# A nanobody against a phage antirepressor KilAC domain protein

The target is the phage antirepressor protein KilAC domain-containing protein from Paenibacillus, possibly a single domain of it.

Target sequence: MSQPQKYLSTSALAKELKLQAKDLFGTLQEKGFIDRDNDNWVLTDKGKEIGGILKTHPQHGTYIAWEENIKNELTATLEENKLINATALSQHF

Starting nanobody, numbered sequentially along the chain: QVKLEESGGGSVQTGGSLRLTCAASGRLSSDLAIGWFRQAPGKEREFVSGIRWSGGSTGYADSVKGRFTISRDNAKNTVDLQMNSLKPEDTAIYYCAAMNYYDGLGLEENYDYWGQGTQVTVSS

Backbone model:
Amino acid sequence: MSQPQKYLSTSALAKELKLQAKDLFGTLQEKGFIDRDNDNWVLTDKGKEIGGILKTHPQHGTYIAWEENIKNELTATLEENKLINATALSQHF
Amino acid sequence: QVKLEESGGGSVQTGGSLRLTCAASGRLSSDLAIGWFRQAPGKEREFVSGIRWSGGSTGYADSVKGRFTISRDNAKNTVDLQMNSLKPEDTAIYYCAAMNYYDGLGLEENYDYWGQGTQVTVSS
């Protein structure tokens, strides 16, 4: 059963990409797609451009969700980030 | 690793009250959120209530709003769900769950750590 256009939280997206949530939040922050304001993650203009939206729910709070198709965009970014992180680490291998 | 242990379940008549406690231990992030979910037989598990560890922001499913109150005790690393005005439709296994990186209280897929569940039975 297919769903219409689906949005994924950052943590759900991390699981689909086989990343720990910590690493995806960190990568998104490093690339300027999200930022930290006190105890909250906030969505930047760059984050909105790649398909991030701010969801506000009276019962669940405010959180950032990503269009499902962002995986294609994030794959390139994650490979660049993994390459930068993996290259920095692997330059010792 | 986060470990979660629920307690306080049991049987009560319609209109009664129960208090569930979730004890958290292990590697607790400052961005931790704790949620309660419930699953009745033959139904999908659903969000009941959640609370952020930092700041204490809370959320409730519409079906329990005004009847259930979630609270935390950071010194004891516990979260309580006070359930008042219980109805037969509240009968379910109640699960405590945790996410180490807050990402929306009602999003089940974001909770990586789960307790074993505690049965709540509300009779007519």
């Amino acid at each position: 059963m297919s769903q219409p256009q689906k949005y994924l939280s950052t943590s759900a997206l991390a699981k689909e990409l086989k990343l720990q949530a910590k690493d995806l939040f960190g990568t998104l922050q490093e690339k300027g797609f999200i930022d930290r304001d006190n105890d909250n993650w906030v969505l930047t203009d760059k984050g909105k451009e790649i398909g991030g939206i701010l969801k506000t729910h009276p019962q669940h709070g405010t959180y950032i969700a990503w269009e499902e198709n962002i995986k294609n965009e994030l794959t390139a970014t994650l490979e660049e980030n993994k390459l930068i992180n993996a290259t920095a680490l692997s330059q010792h291998f | 690793q986060v470990k979660l242990e629920e307690s306080g379940g049991g049987s009560v008549q319609t209109g009664g009250s129960l208090r569930l406690t979730c004890a958290a231990s292990g590697r607790l992030s400052s961005d931790l959120a704790i949620g309660w979910f419930r699953q009745a037989p033959g139904k999908e598990r659903e969000f009941v209530s959640g609370i952020r560890w930092s700041g204490g922001s809370t959320g409730y499913a519409d079906s329990v709003k005004g009847r259930f109150t979630i609270s935390r005790d950071n010194a004891k690393n516990t979260v309580d769900l006070q359930m008042n005005s219980l109805k037969p439709e509240d009968t379910a296994i109640y699960y405590c769950a945790a996410m180490n990186y807050y990402d929306g209280l009602g999003l089940e897929e974001n909770y990586d750590y789960w307790g074993q569940g505690t049965q709540v039975t509300v009779s007519s």

All structures here are computed, and every effect rests on a prediction model's rating of the interface rather than on a measurement.

## CDR3 beside the target helix

What does Glu109Arg, in the nanobody's CDR3, do to the starting design?

Predicted affinity rises, and this candidate becomes the current lead. Glu109 makes only a backbone hydrogen bond to target Lys15. Arginine keeps that bond, rests against target Ala12 and forms a salt bridge with target Glu16. A long, positive side chain probably suits this helix better than an acid placed near another acid.

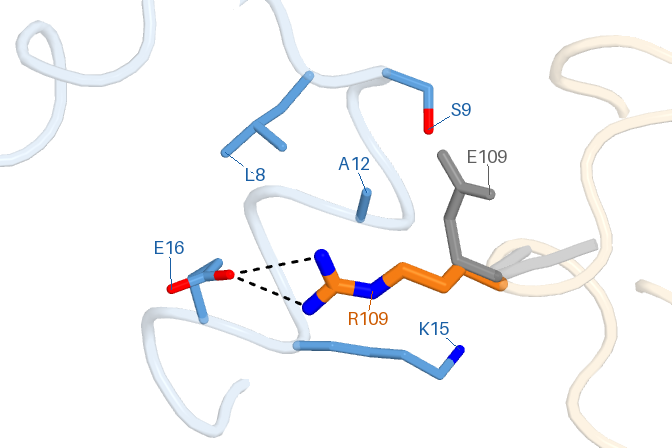
Glu109Arg near target Ala12, Lys15 and Glu16, with the old side chain gray, the new one orange and target residues blue. The close-ups each come from a single predicted structure, whose polar contacts are dashed; some don't hold up in repeat predictions, and the text doesn't count them.

## CDR2 and the neighboring loops

How does the current lead respond to Gly59Ser/Tyr102Glu?

The modelled interface deteriorates, and the pair is dropped. In the lead, Gly59 of CDR2 only grazes target Gln59, while Tyr102 of CDR3 hydrogen-bonds to the backbone of target His60. The candidate cannot be placed reliably on the target. Trading an aromatic ring for a charge may be responsible, but the two mutations cannot be separated here.

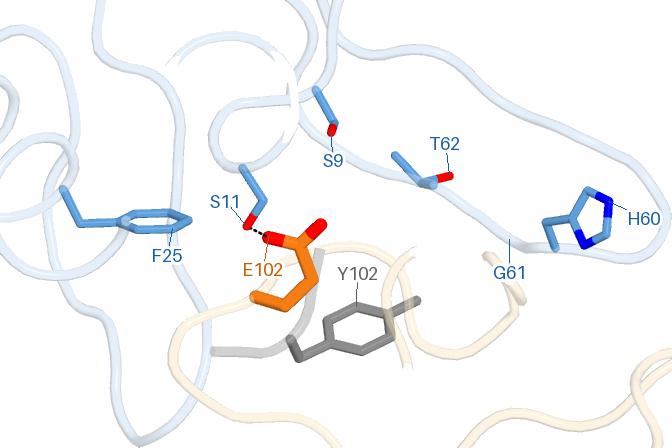
Tyr102Glu with target Ser9, Ser11, Phe25 and His60 to Thr62.

What comes of Gly55Ser, in CDR2?

The predicted affinity is essentially unchanged, so the lead keeps its glycine. Gly55 has no consistent contact with the target, and serine merely brushes target Asp39. A small polar group at the fringe of the interface seems to matter little.

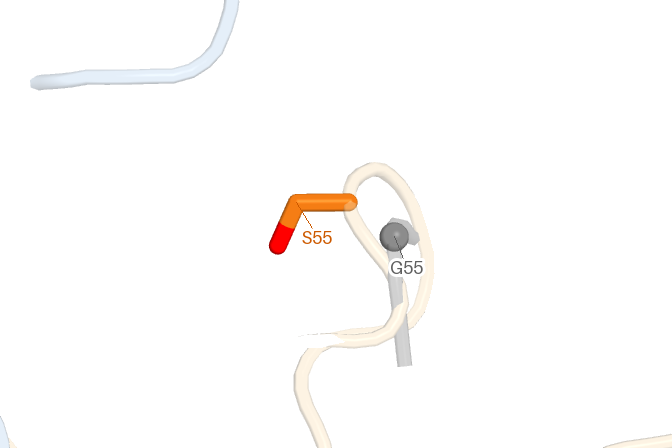
Gly55Ser, with no target residue close enough to be drawn.

Where does Leu32Pro/Gly104Val, spanning CDR1 and CDR3, leave the design?

It brings a predicted gain, and both mutations enter the current lead. Position 32 makes no steady target contact as either residue. Gly104 only skims target His60 and Tyr63, whereas valine packs against the Tyr63 ring. Elsewhere, binder Tyr101 gains contact with target Ala21, and binder Gly106 gains a backbone hydrogen bond to target His60.

Three polar links disappear: the salt bridge from binder Asp31 to target Arg36, and the hydrogen bonds from binder Arg52 to target Asn40 and from binder Ser54 to target Asp39. Closer CDR3 packing may outweigh them, although proline could also help by stiffening CDR1. Neither mutation is tested alone.

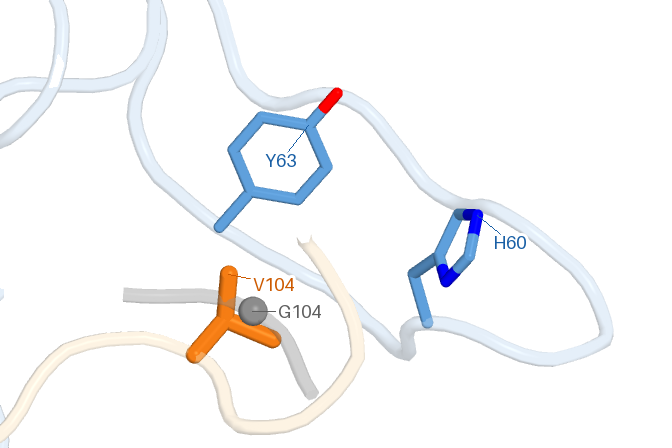
Gly104Val beside target His60 and Tyr63.

## CDR3 around target Ser11 and Phe25

What happens with Asp103Tyr?

Predicted affinity falls sharply, and Asp103 stays. In the lead, this CDR3 aspartate hydrogen-bonds to both the side chain and the backbone of target Ser11, and packs against Ser11 and Phe25. With tyrosine, the model finds no dependable binding position. A compact carboxylate is well suited to accepting hydrogen bonds at the start of a helix, and a bulky phenol probably cannot take over that role.

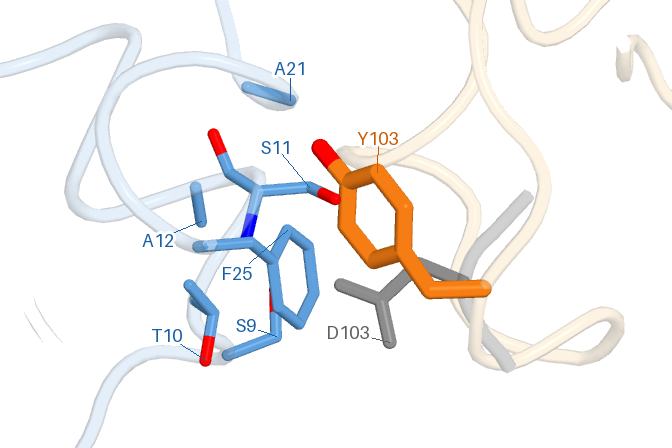
Asp103Tyr laid onto the earlier design's pose, near target Ser9 to Ala12, Ala21 and Phe25.

How does Tyr102Ser, one position earlier, compare with the lead?

It is far inferior by the score and is set aside. Tyr102 now has only a glancing contact with target Phe25, yet the serine candidate has no convincing docked arrangement. So little contact does not explain the loss. The ring may support the shape of CDR3, which would also fit the earlier result with glutamate here.

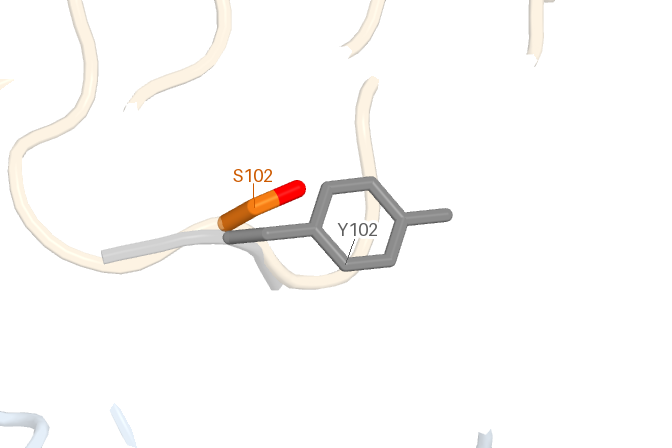
Tyr102Ser laid onto the earlier design's pose, with no target residue near enough to be drawn.

## CDR3 along target Ser9 to Glu16

What is the effect of Arg109Leu?

The candidate is much less likely to bind, by the model, so arginine remains. In the current lead, Arg109 lies against target Ala12 and makes its backbone hydrogen bond to target Lys15, though the Glu16 salt bridge is not evident in this structure. Leucine leaves the placement of the nanobody uncertain. Since arginine outperforms both glutamate and leucine, its reach and positive charge seem to count for more than hydrophobic bulk.

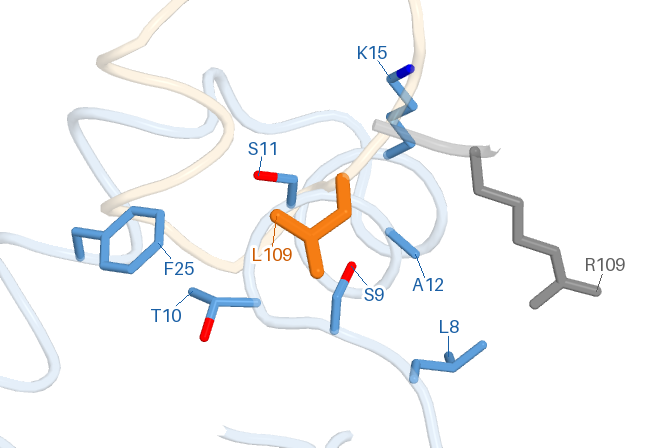
Arg109Leu laid onto the earlier design's pose, with target Leu8 to Ala12, Lys15 and Phe25.

And what about Asn110Lys, at the next position?

The result is a large predicted loss, and the mutation is discarded. Asn110 hydrogen-bonds to target Ser9 and sits against target Ser11. The lysine candidate settles into no trustworthy complex. Lysine is probably too long for this spot, and it would bring a positive charge near target Lys15.

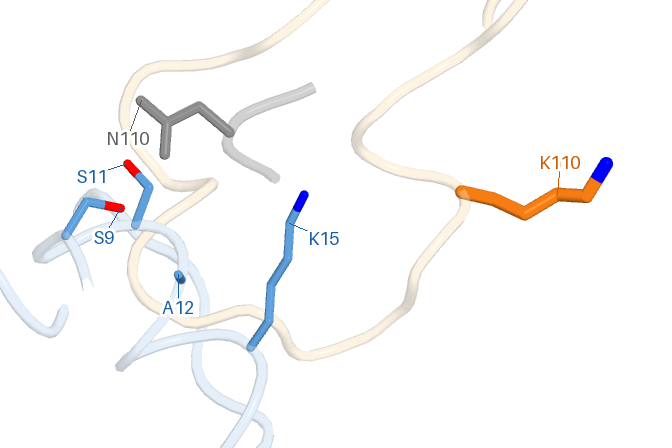
Asn110Lys laid onto the earlier design's pose, beside target Ser9, Ser11, Ala12 and Lys15.

## The face formed by target Ser11, Phe25 and Tyr63

How does Asp103Gly/Leu107Ile fare?

The modelled interface deteriorates severely, and neither mutation is kept. The lead uses Asp103 to hold target Ser11 and Leu107 to pack against target His60 and Tyr63, but the candidate cannot be docked with confidence. Glycine removes the carboxylate altogether, while isoleucine moves a branch closer to the backbone. The missing aspartate is a plausible cause, though isoleucine's share is unknown.

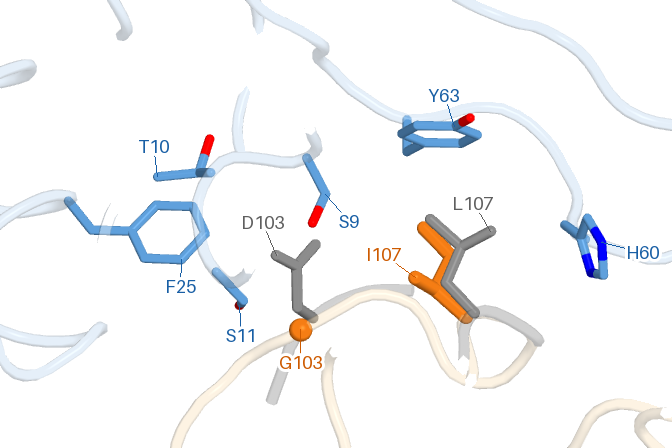
Asp103Gly/Leu107Ile laid onto the earlier design's pose, with target Ser9 to Ser11, Phe25, His60 and Tyr63.

What follows from Ser30Thr/Tyr101Leu?

Predicted affinity drops steeply, leaving the lead as it is. Ser30 in CDR1 lightly touches target Lys22, and threonine has no steady contact. Tyr101 in CDR3 covers target Ala21, Lys22 and Phe25, whereas leucine reaches only Lys22 and Phe25. Binder Val104 picks up packing against target His60, which evidently does not compensate. A flat ring may cover this helical patch better than a branched chain, but threonine could contribute to the loss too.

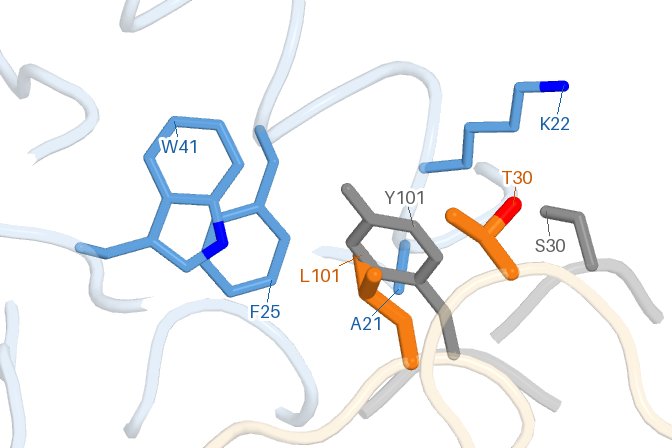
Ser30Thr/Tyr101Leu with target Ala21, Lys22, Phe25 and Trp41.

What does the model make of Asp103His/Asn110Thr?

It rates the candidate as far less likely to bind, and the pair is rejected. In the lead, Asp103 bonds to target Ser11 and Asn110 to target Ser9, and no reliable pose emerges once both are replaced. Histidine and threonine can form hydrogen bonds, but their shapes put the polar atoms in different places. Polarity alone appears insufficient at one or both positions.

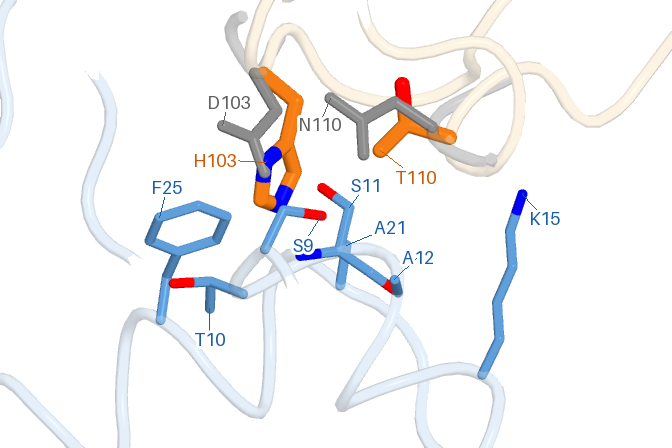
Asp103His/Asn110Thr laid onto the earlier design's pose, near target Ser9 to Ala12, Lys15 and Phe25.

How does Tyr101Trp turn out?

By the score it is greatly inferior, so tyrosine is retained. Tryptophan packs against the same target residues as tyrosine: Ala21, Lys22 and Phe25. The contacts therefore do not account for the result. Taken with the leucine candidate, it suggests that the size and shape of tyrosine, or its hydroxyl, may matter beyond simply covering the patch.

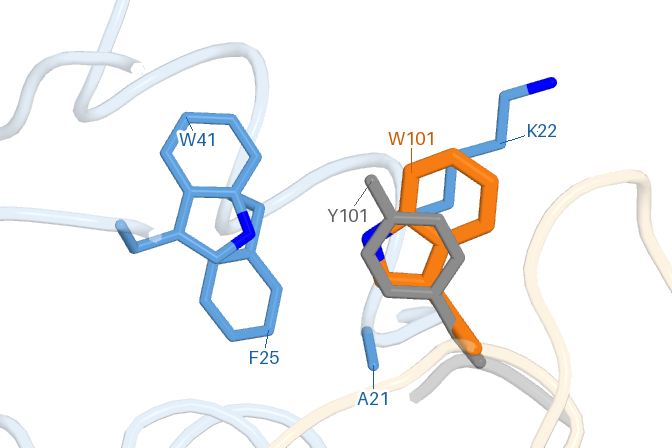
Tyr101Trp beside target Ala21, Lys22, Phe25 and Trp41.

## The end of CDR3 and target Lys15

What does Tyr111Asn do?

It causes a heavy predicted loss and is not carried forward. Tyr111 contacts the target through a backbone hydrogen bond to Lys15, and the asparagine candidate has no well-defined binding position. Any residue here could in principle offer that backbone bond, so the contact alone is no explanation. The ring may help hold the loop where its backbone can meet the lysine.

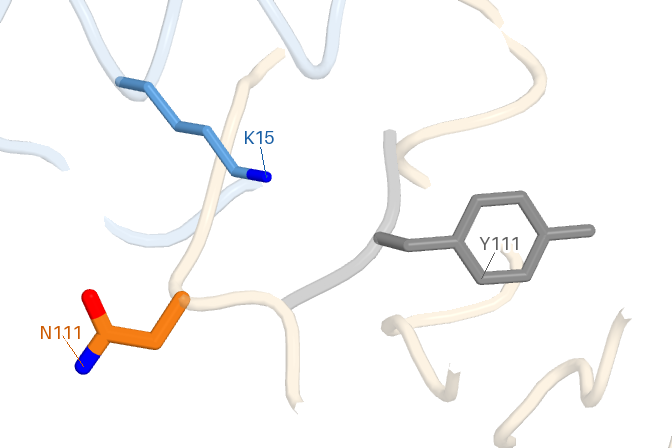
Tyr111Asn laid onto the earlier design's pose, with target Lys15.

How does the design respond to Asp103Leu/Asp112Asn?

Predicted affinity falls a long way, and both aspartates stay. In the lead, Asp103 bonds to target Ser11, and Asp112 forms a salt bridge with target Lys15. The candidate yields no credible arrangement on the target. Leucine is close to aspartate in shape but its side chain cannot hydrogen-bond, and asparagine lacks the charge for a salt bridge. Either change could hurt, although the outcome matches every other replacement of Asp103.

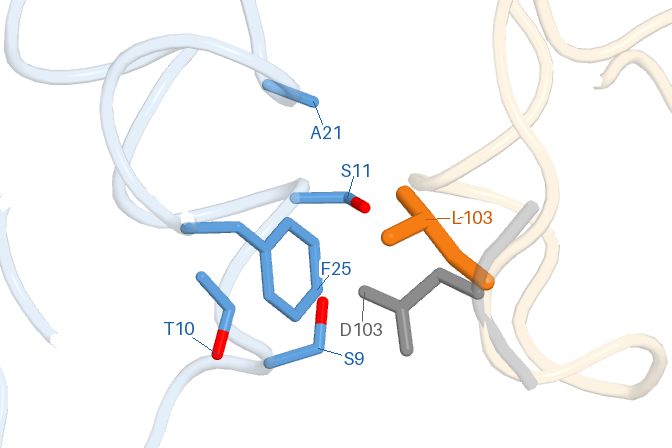
Asp103Leu laid onto the earlier design's pose, near target Ser9 to Ser11, Ala21 and Phe25.

## CDR3 at target His60 and Tyr63

What is the outcome of Gly106Tyr/Leu107Asp?

The modelled interface becomes much poorer, and the lead is unchanged. Gly106 makes a backbone hydrogen bond to target His60, and Leu107 nestles against target His60 and Tyr63. With both mutated, the model is unsure where the nanobody sits. Tyrosine may crowd a close backbone approach, and aspartate puts a charge where a nonpolar side chain meets two rings. Their separate effects are unknown.

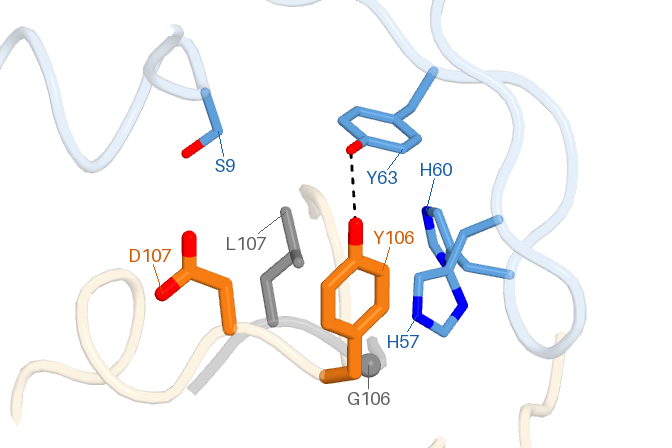
Gly106Tyr/Leu107Asp with target Ser9, His57, His60 and Tyr63.

## The site beside target Ser9

How does Asn110Asp compare?

It is superior by the score and becomes the current lead. Aspartate keeps the hydrogen bond to target Ser9 and the packing against target Ser11, so no new contact at this position explains the gain. It has almost the shape of asparagine, and its negative charge may strengthen the hydrogen bond or complement nearby target Lys15. That reading agrees with the predicted loss for lysine here.

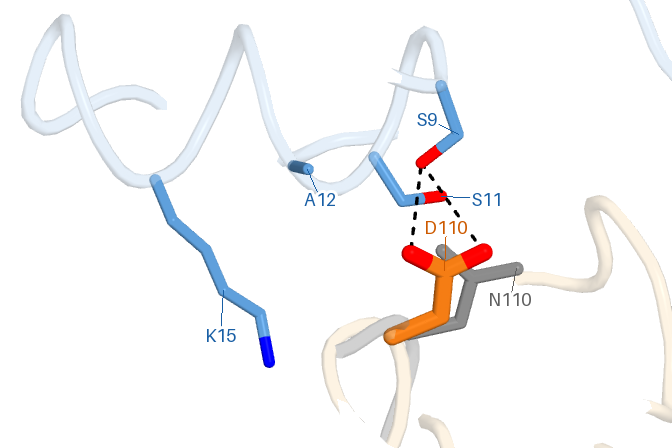
Asn110Asp beside target Ser9, Ser11, Ala12 and Lys15.

What happens with Asp110Glu?

Predicted affinity falls markedly, and aspartate is kept. Glutamate still bonds to target Ser9, and it replaces the packing on target Ser11 with a hydrogen bond and adds a backbone bond to target Lys15. However, binder Ser30 loses a hydrogen bond to target Lys22, and binder Tyr111 loses its backbone bond to Lys15. The extra methylene probably shifts the loop, so this site seems to need short length as well as charge.

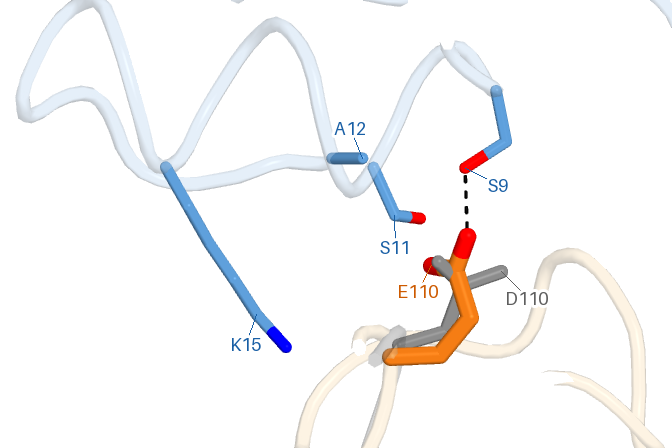
Asp110Glu beside target Ser9, Ser11, Ala12 and Lys15.

## What the target wants from a binder

The best design carries Leu32Pro/Gly104Val/Glu109Arg/Asn110Asp. It is far superior to the start by the score, though its predicted interface is only moderately confident.

Final sequence: QVKLEESGGGSVQTGGSLRLTCAASGRLSSDPAIGWFRQAPGKEREFVSGIRWSGGSTGYADSVKGRFTISRDNAKNTVDLQMNSLKPEDTAIYYCAAMNYYDVLGLERDYDYWGQGTQVTVSS

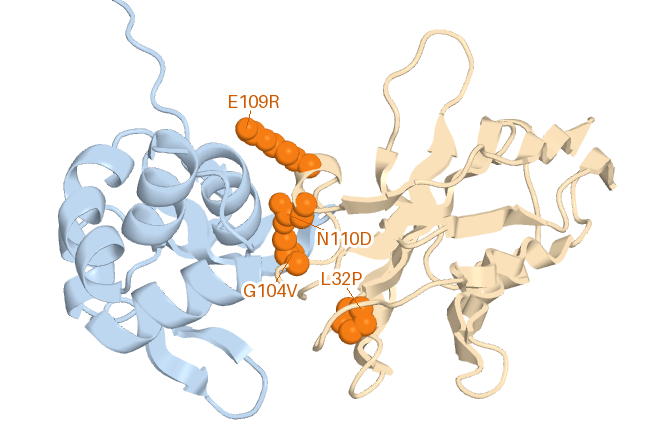
The final complex, with the target pale blue, the binder pale orange and side chains that differ from the start as orange spheres.

The predictions favor an interface carried mainly by CDR3. They call for short acids at binder positions 103 and 110, where Asp103 bonds to target Thr10 and Ser11, and Asp110 to target Ser9. Along that helix, they favor binder Arg109 against target Ala12 and Glu16, with binder Asp112 paired to target Lys15.

For packing, they favor binder Tyr101 over target Ala21, Lys22 and Phe25, and the nonpolar Val104 and Leu107 against target Tyr63, with Gly106 bringing the backbone up to target His60. Support for positions 32, 104, 106, 107 and 112 comes from paired mutations and is less certain. Binder Tyr102 and Tyr111 appear worth keeping despite little side-chain contact with the target.

The predictions argue against replacing Asp103, placing a long side chain of either charge at 110, using glutamate or leucine at 109, or swapping the tyrosines at 101, 102 and 111, even for tryptophan in the case of 101.